Student: The target is a Tox-REase-5 domain-containing protein from Myxococcaceae.

Target sequence: MLEAKGQGYARFFEGLDPKEWFRHSGAKGLVDQARRQSEKVRGLGFSIRWHVAEQQAADAIEKLLMRNRIKGIEVVCTPAL

Starting antibody Fv, numbered sequentially along each chain: VH: QVQLVQSGAEVKKPGASVKVSCKASGYIFTYRNIHWVRQAPGQGLEWIGKIYPYSGETHFNQKFEDRATLTVDRSTSTVYMELSSLRSEDTAVYYCAKGSYFYLDYWGQGTTVTVSS VL: DIQMTQSPSSLSASVGDRVTITCRTSGNIDGILAWYQQKPGKAPKLLIYNTDELEDAVPSRFSGSGSGTDYTLTISSLQPEDFATYYCQHGDSYRWTFGGGTKVEIK

Predicted starting complex, target first:
Amino acid sequence: MLEAKGQGYARFFEGLDPKEWFRHSGAKGLVDQARRQSEKVRGLGFSIRWHVAEQQAADAIEKLLMRNRIKGIEVVCTPAL
Amino acid sequence: QVQLVQSGAEVKKPGASVKVSCKASGYIFTYRNIHWVRQAPGQGLEWIGKIYPYSGETHFNQKFEDRATLTVDRSTSTVYMELSSLRSEDTAVYYCAKGSYFYLDYWGQGTTVTVSS
Amino acid sequence: DIQMTQSPSSLSASVGDRVTITCRTSGNIDGILAWYQQKPGKAPKLLIYNTDELEDAVPSRFSGSGSGTDYTLTISSLQPEDFATYYCQHGDSYRWTFGGGTKVEIK
């Protein structure tokens, strides 16, 4: 299990969809990163967990990855406590 | 081997409250929402609400917002659903279910709640 | 809130038949749709998520398709164990909704 953290992603989404300015570069970047990570671990039996600080962003990133058919990445919302 | 195990059947009178428990195992409890869904006899599925055990944050079907309460005990990996001011139309099987993104991949066995005078 | 309308509400079919069930939504749900199977006295079981992805251990005779506001579940060759009630479902961060169900019965 590989763990990664991120904050401040909520500003990039309108509801569960990337804002237009983010869709063309930033959202594609997230998908490309997720695809690279997924491919690197696919043959190794590992999975990856992305920790996202904001609930709306975690849901939006989950939607983004699911709609792009990315496997092997679990998105979880874990705000700082 | 994800499991959701619910408390036993309840018989209540109109105006009472009922509290149903749902104990989760086989996954990291705090990382997934628990949803509650009910089904009246011969009827379809009706979503009641959800709770995120990490934060305790809840969201409800507007129909139940004034009468339903969801709480969590993280030490026992248990969610509770309480429905107050019961009416005969609240007679149903109540299910808890584990959320996975936007879907319900594991369900509890159901708890029958009967409201009769 | 998204409203979901399943058609038909019930149908009768024979073993081996091709069965198609539809789910229409009141607004675009962008493929965020699941199908569940429920047998009498049992909890629902997830069959298909994300429009067309089969849950683990679900037989390949089940398939999903659709986009926008129109979605279908297809059983290519109905088996005795497929006589059940089927529900579509959509959810987002705040609100979740099920269709009214489709009961598949022996002809």
């Amino acid at each position: 299990m590989l763990e990664a953290k991120g904050q401040g992603y909520a500003r990039f989404f309108e509801g569960l969809d990337p804002k237009e300015w983010f869709r063309h570069s930033g959202a594609k970047g997230l998908v490309d990163q997720a695809r690279r990570q997924s491919e690197k671990v696919r043959g190794l039996g590992f999975s990856i967990r992305w920790h996202v600080a904001e609930q709306q962003a975690a849901d939006a990133i989950e939607k983004l990855l699911m709609r792009n058919r990315i496997k092997g990445i679990e998105v979880v919302c874990t705000p700082a406590l | 081997q994800v499991q959701l195990v619910q408390s036993g059947a309840e018989v209540k009178k109109p105006g009472a409250s009922v509290k149903v428990s749902c104990k989760a195992s086989g996954y990291i409890f705090t990382y997934r929402n628990i949803h509650w869904v009910r089904q009246a006899p011969g009827q379809g599925l009706e979503w009641i609400g959800k709770i995120y055990p990490y934060s305790g944050e809840t969201h409800f079907n507007q129909k139940f917002e004034d009468r339903a309460t969801l709480t969590v005990d993280r030490s026992t990996s248990t969610v509770y659903m309480e429905l107050s001011s019961l009416r005969s139309e609240d007679t149903a099987v109540y299910y808890c279910a584990k959320g996975s993104y936007f879907y319900l991949d594991y369900w509890g066995q159901g708890t029958t709640v009967t409201v009769s005078s | 809130d998204i409203q979901m309308t399943q058609s038909p509400s019930s149908l009768s079919a024979s073993v081996g038949d091709r069965v198609t069930i539809t789910c229409r939504t009141s607004g675009n749900i962008d493929g965020i749709l699941a199908w569940y199977q429920q047998k009498p006295g049992k909890a629902p079981k997830l069959l298909i998520y994300n429009t067309d992805e089969l849950e683990d251990a679900v037989p390949s005779r089940f398939s999903g398709s659709g986009s926008g506001t129109d979605y279908t579940l297809t059983i290519s060759s109905l088996q005795p164990e497929d006589f059940a009630t089927y529900y579509c479902q959509h959810g987002d961060s705040y609100r979740w909704t099920f269709g009214g169900g489709t009961k598949v019965e022996i002809k």

Tutor: All structures and outcomes here come from a prediction model, with no experimental check.

Student: What does the heavy-chain mutation H:Y31R do?

Tutor: Computed binding goes down sharply. In CDR-H1, the tyrosine lies against the target's strand residues R49, V76 and T78. Arginine loses T78 and brings a positive charge next to R49, which probably repels it.

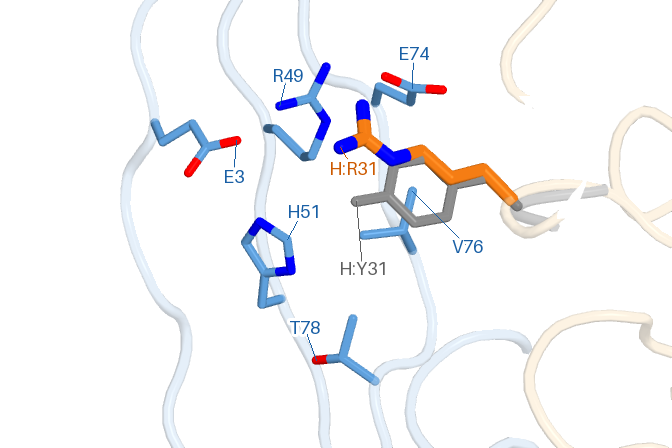
H:Y31R near target R49, V76 and T78, with the old side chain gray, the new one orange and the target blue. Dashes in these pictures mark polar contacts in a single prediction; the discussion ignores those that don't recur across predictions.

Student: And the opposite charge, H:Y31D?

Tutor: It is a poorer predicted binder. Aspartate forms a salt bridge with R49, but sits near the target's negative E74 and packs only against V76. The bridge apparently cannot replace the ring.

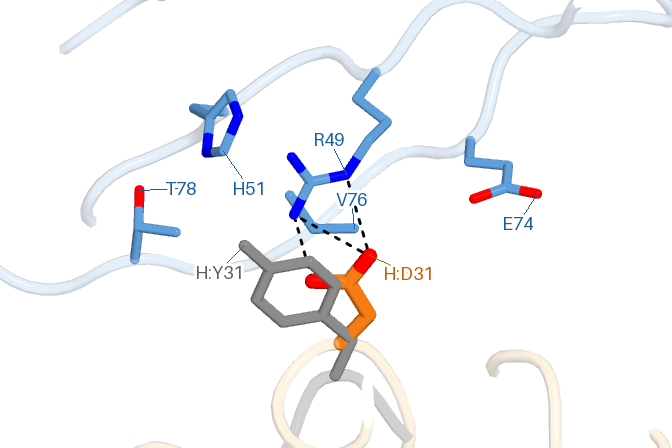
H:Y31D with target R49, E74 and V76.

Student: What about H:R32S, H:Y54Q and H:F102T, with light-chain L:I32V?

Tutor: That mutant ranks far lower. H:R32 gives up its salt bridges to the target's E62 and E74, and H:Q54 keeps only P79 of the tyrosine's partners. The smaller H:T102 and L:V32 both lose helix residues K63 and M66. Any of these losses could contribute.

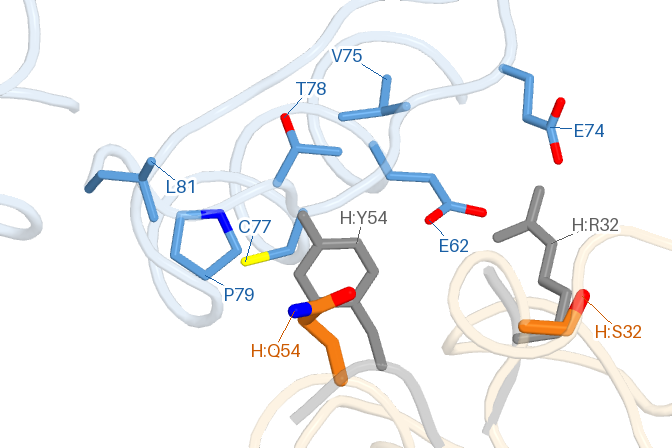
H:Y54Q and H:R32S with target E62, E74, T78, P79 and L81.

Student: How does H:Y31M fare?

Tutor: The predicted effect is negative. Methionine still covers V76 and T78 but not R49. Hydrophobicity alone seems insufficient here, perhaps because a flat ring spans the strands better.

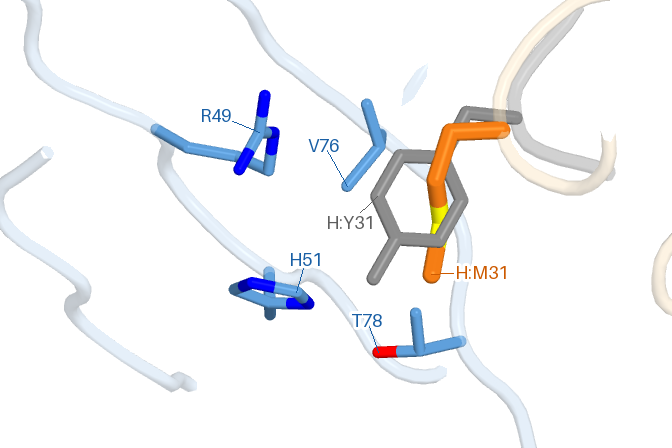
H:Y31M with target R49, V76 and T78.

Student: And H:Y54E, H:E57D, H:F102L and L:S93N together?

Tutor: This is expected to be a weaker binder. In CDR-H2, H:E54 loses T78 and L81, and H:D57 no longer grazes Q55. H:L102 keeps K63 and M66 but not L16, while L:N93 drops serine's hydrogen bond to D59. Their separate costs are unknown.

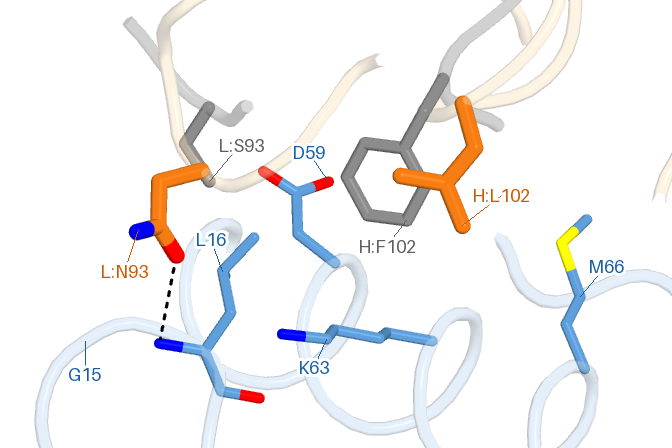
H:F102L and L:S93N with target L16, D59, K63 and M66.

Student: What happens with H:Y52N, H:E57Q, H:Y101H and L:D30T?

Tutor: It ranks lower. H:H101 in CDR-H3 gains hydrogen bonds to D59 and the V75 backbone, replacing one to the I73 backbone. But H:N52 loses its bond to the C77 backbone and L:T30 its salt bridge with K63, which may outweigh the gains. H:Q57 still only brushes Q55.

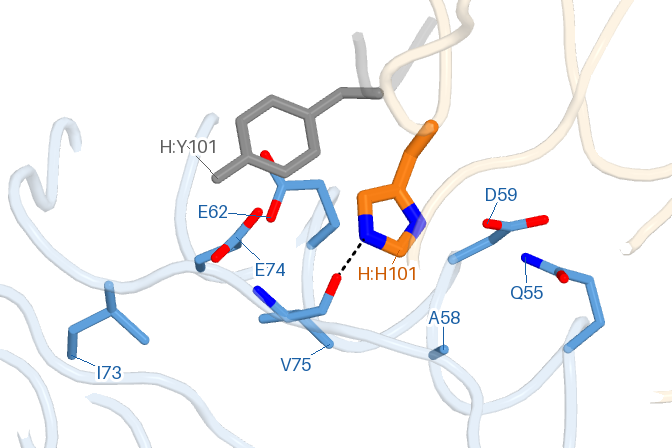
H:Y101H with target D59, E62, I73 and V75.

Student: What about H:Y54H, H:F102Y, H:Y103S and L:D92E?

Tutor: Computed binding goes up, and this mutant becomes the baseline. H:Y102 keeps a ring against K63 and M66 and adds a hydrogen bond to the D59 backbone, plausibly through its hydroxyl. H:H54 bonds to Q55 and packs against C77 and P79, while H:Y52 moves from C77 to Q55 and D59. Neither H:S103 nor L:E92 makes a lasting contact. Better engagement of the helix may explain the gain, though no single mutation can be credited.

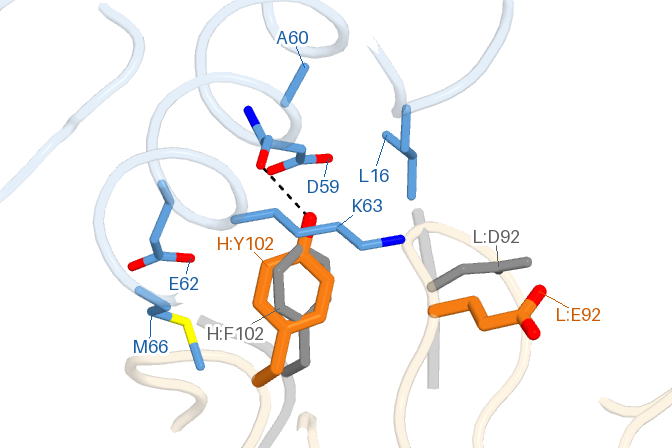
H:F102Y and L:D92E with target L16, D59, K63 and M66.

Student: On that baseline, what do H:Y101I, L:N50Y, L:D52Q and L:E53Y do?

Tutor: They make a much poorer predicted binder. CDR-L2 loses the salt bridges from L:D52 and L:E53 to the target's basic loop at R69 and K71, plus L:N50's bond to the M66 backbone. H:I101 retains only M66, losing E62 and I73. The new tyrosines' packing seems a poor trade for these polar contacts.

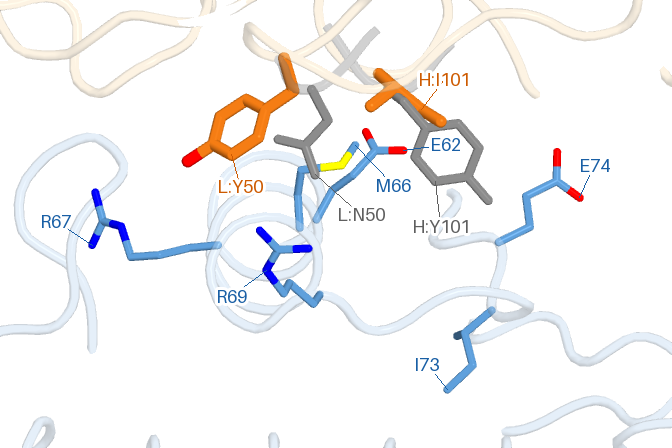
H:Y101I and L:N50Y with target E62, M66, R67 and I73.

Student: And L:N50E alone?

Tutor: The predicted effect is negative. Glutamate gains a salt bridge with K71 and a backbone hydrogen bond with R69, but gives up asparagine's bond to the M66 backbone. Its side chain cannot donate that bond, and it may crowd the neighboring acids.

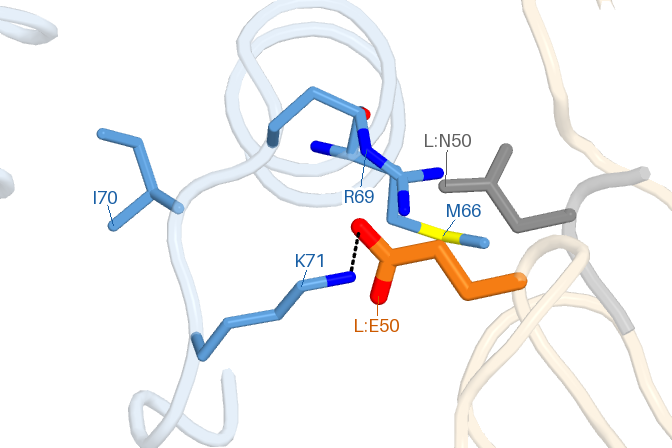
L:N50E with target M66, R69 and K71.

Student: What does L:D30E do?

Tutor: The ranking is essentially unchanged, so the baseline stays. This CDR-L1 residue now pairs with the target's R67, and the longer acid keeps the salt bridge while losing some packing. Either length seems adequate.

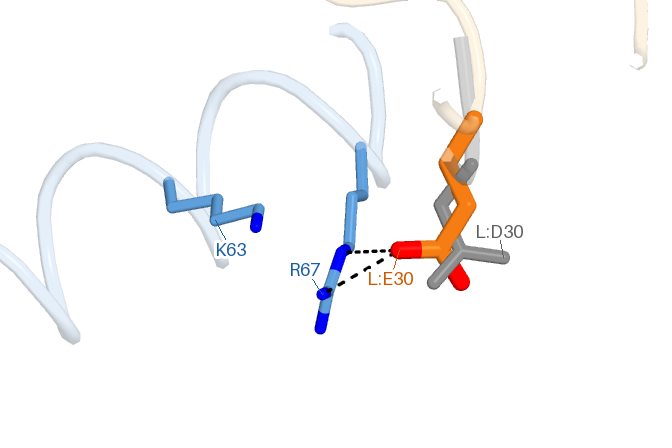
L:D30E with target K63 and R67.

Student: And L:S93Y?

Tutor: It is a better predicted binder and the new baseline. The CDR-L3 serine only skims D59 at this stage, whereas tyrosine lies across Q55, Q56 and D59. The ring probably helps by covering a little-used stretch of helix.

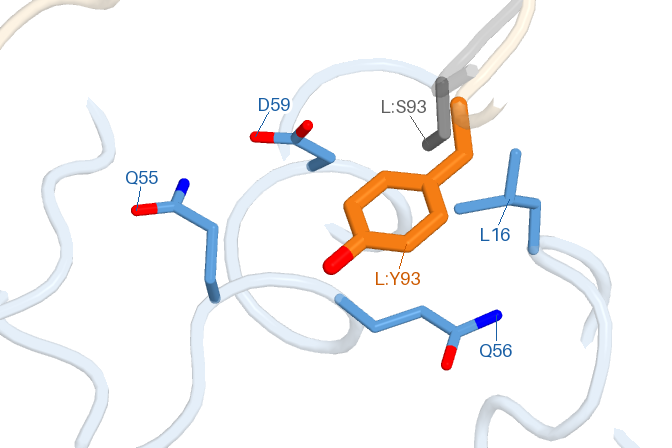
L:S93Y with target Q55, Q56 and D59.

Student: What about H:Y31I, H:Y52Q, H:H54Y and H:Y101R?

Tutor: Computed binding falls steeply. H:I31 reaches only V76, H:Q52 loses the hydrogen bond to D59, H:Y54 keeps only P79, and H:R101 loses the bond to the I73 backbone. Contact thins in all three heavy-chain loops, so the cost may be shared.

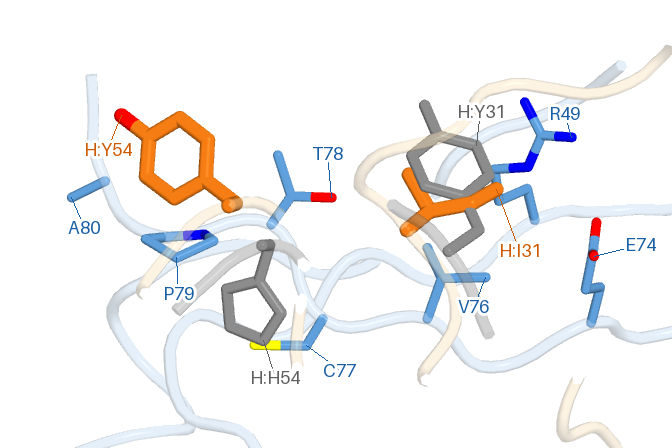
H:Y31I and H:H54Y with target R49, V76, C77, T78 and P79.

Student: And H:Y31I and H:H54Y with H:Y52L and L:I32V?

Tutor: This also ranks far lower. H:I31 misses T78, and H:L52 has no hydroxyl to offer D59. H:Y54 trades Q55 and C77 for T78 and a bond to the P79 backbone, while L:V32 keeps K63 and M66. Losing the tyrosines at H:31 and H:52 is a plausible cause, but is not isolated.

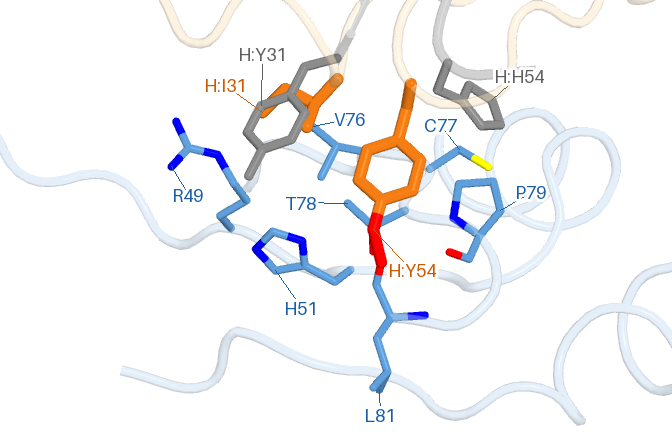
H:Y31I and H:H54Y with target R49, V76, T78 and P79.

Student: How do H:Y31W, H:R32Y, H:Y102V and L:D30L fare?

Tutor: The mutant is expected to be a much weaker binder, and the antibody shifts on the target. H:W31 adds contact with H51, but H:Y32 swaps two salt bridges for a hydrogen bond to E74. H:V102 keeps only M66, and L:L30 cannot pair with R67's charge. With so much altered, tryptophan's own effect is unclear.

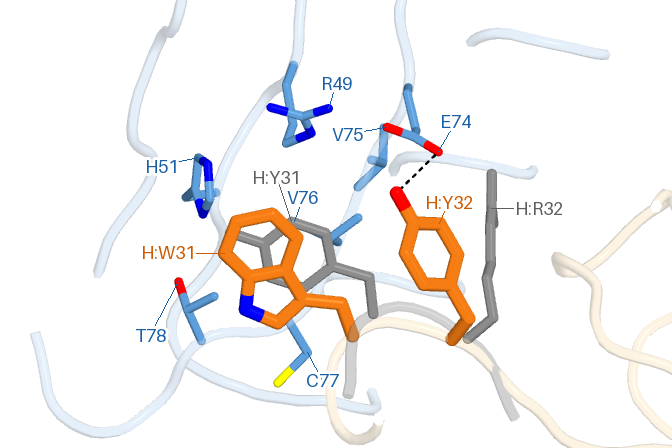
H:Y31W and H:R32Y with target R49, H51, E74 and V76.

Student: What does H:R32E do by itself?

Tutor: Computed binding goes down. Arginine links E62 on the target's helix to E74 on its strand. Glutamate loses both bridges and puts a like charge beside E74, suggesting that this spot prefers a positive residue.

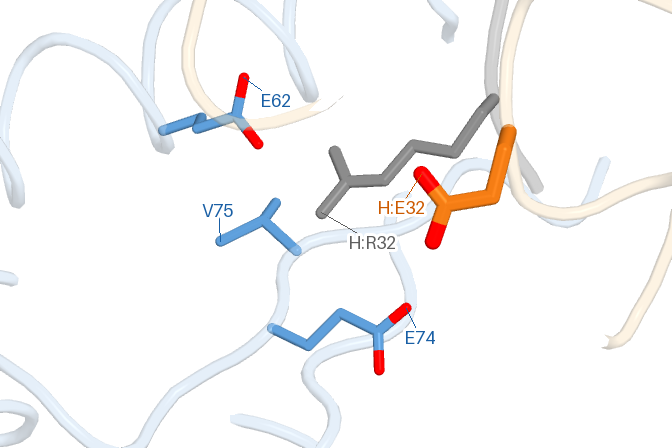
H:R32E with target E62 and E74.

Student: And L:I32L?

Tutor: The predicted effect is neutral, and the baseline stands. Leucine rests against K63 and M66 just as isoleucine does, so the exact branching seems unimportant.

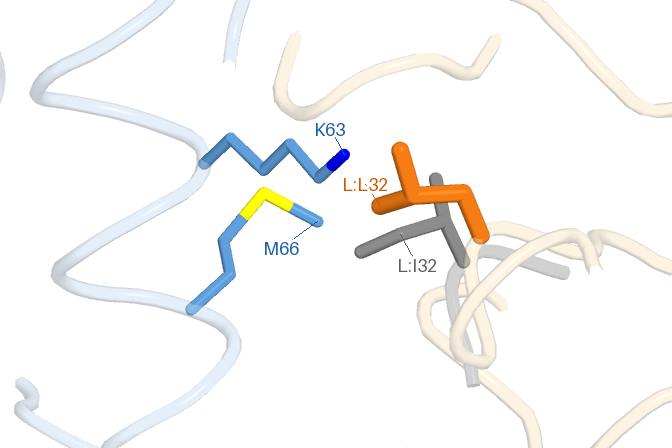
L:I32L with target K63 and M66.

Student: What about H:E57D, H:Y102F, L:I32E and L:D52Q?

Tutor: That is a poorer predicted binder. L:E32 gains salt bridges with K63 and R67 but leaves M66. H:F102 touches L16 again yet loses the bond to the D59 backbone, L:Q52 loses the bridge to R69, and H:D57 slips away from Q55. The new charge pairs apparently do not compensate.

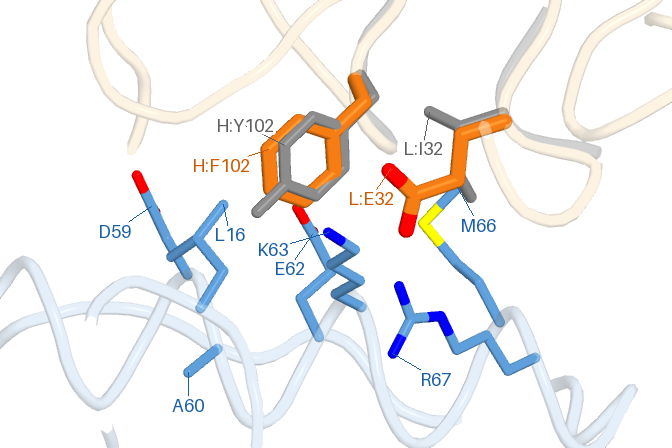
H:Y102F and L:I32E with target D59, K63, M66 and R67.

Student: And H:R32K, H:Y101K, L:D52E and L:Y93F?

Tutor: It ranks about level, so none is carried forward. H:K32 still bridges to E74, though not E62, and L:E52 still pairs with R69. L:F93 covers the same three helix residues, suggesting the ring matters more than its hydroxyl. H:K101 loses I73 but keeps M66 and makes a backbone hydrogen bond with E62.

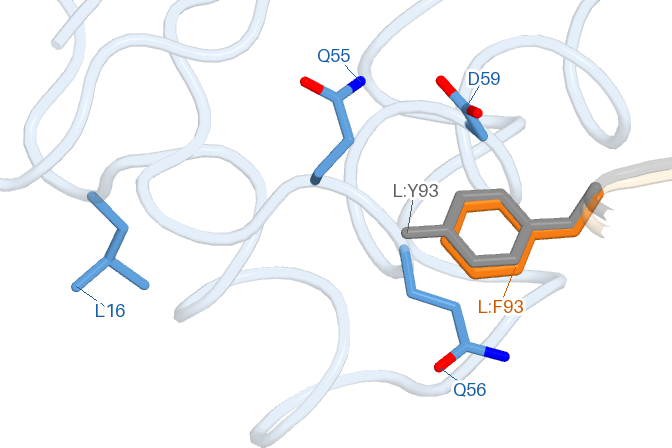
L:Y93F with target Q55, Q56 and D59.

Student: Which design comes out best overall?

Tutor: The one carrying H:Y54H, H:F102Y, H:Y103S, L:D92E and L:S93Y. It ranks higher than the start, and its interface is confidently predicted.

Its sequence: VH: QVQLVQSGAEVKKPGASVKVSCKASGYIFTYRNIHWVRQAPGQGLEWIGKIYPHSGETHFNQKFEDRATLTVDRSTSTVYMELSSLRSEDTAVYYCAKGSYYSLDYWGQGTTVTVSS VL: DIQMTQSPSSLSASVGDRVTITCRTSGNIDGILAWYQQKPGKAPKLLIYNTDELEDAVPSRFSGSGSGTDYTLTISSLQPEDFATYYCQHGEYYRWTFGGGTKVEIK

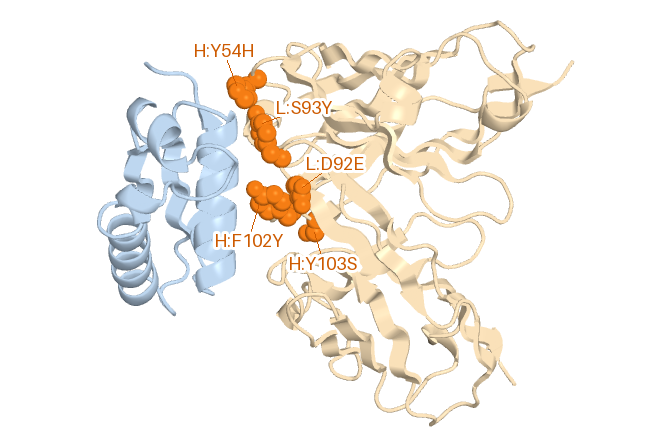
The final complex, with the target pale blue, the binder pale orange and the mutated side chains as orange spheres.

Student: What does this target want from a binder?

Tutor: The predictions favor rings over its strands and helix: tyrosine at H:31 across R49, V76 and T78, and tyrosine or perhaps phenylalanine at L:93 across Q55, Q56 and D59. Tyrosines at H:52 and H:102 bond to D59, with H:H54 and H:Y101 packing alongside, though the evidence for these comes only from combined mutations. Isoleucine or leucine suits L:32 against K63 and M66, and asparagine suits L:50 beside the M66 backbone.

They also favor matched charges: a positive H:32 facing E62 and E74, and acids at L:30, L:52 and L:53 facing R67, R69 and K71. They disfavor like charges near R49 or E74, stripping several rings at once, and buying a salt bridge at the cost of existing packing or a backbone hydrogen bond.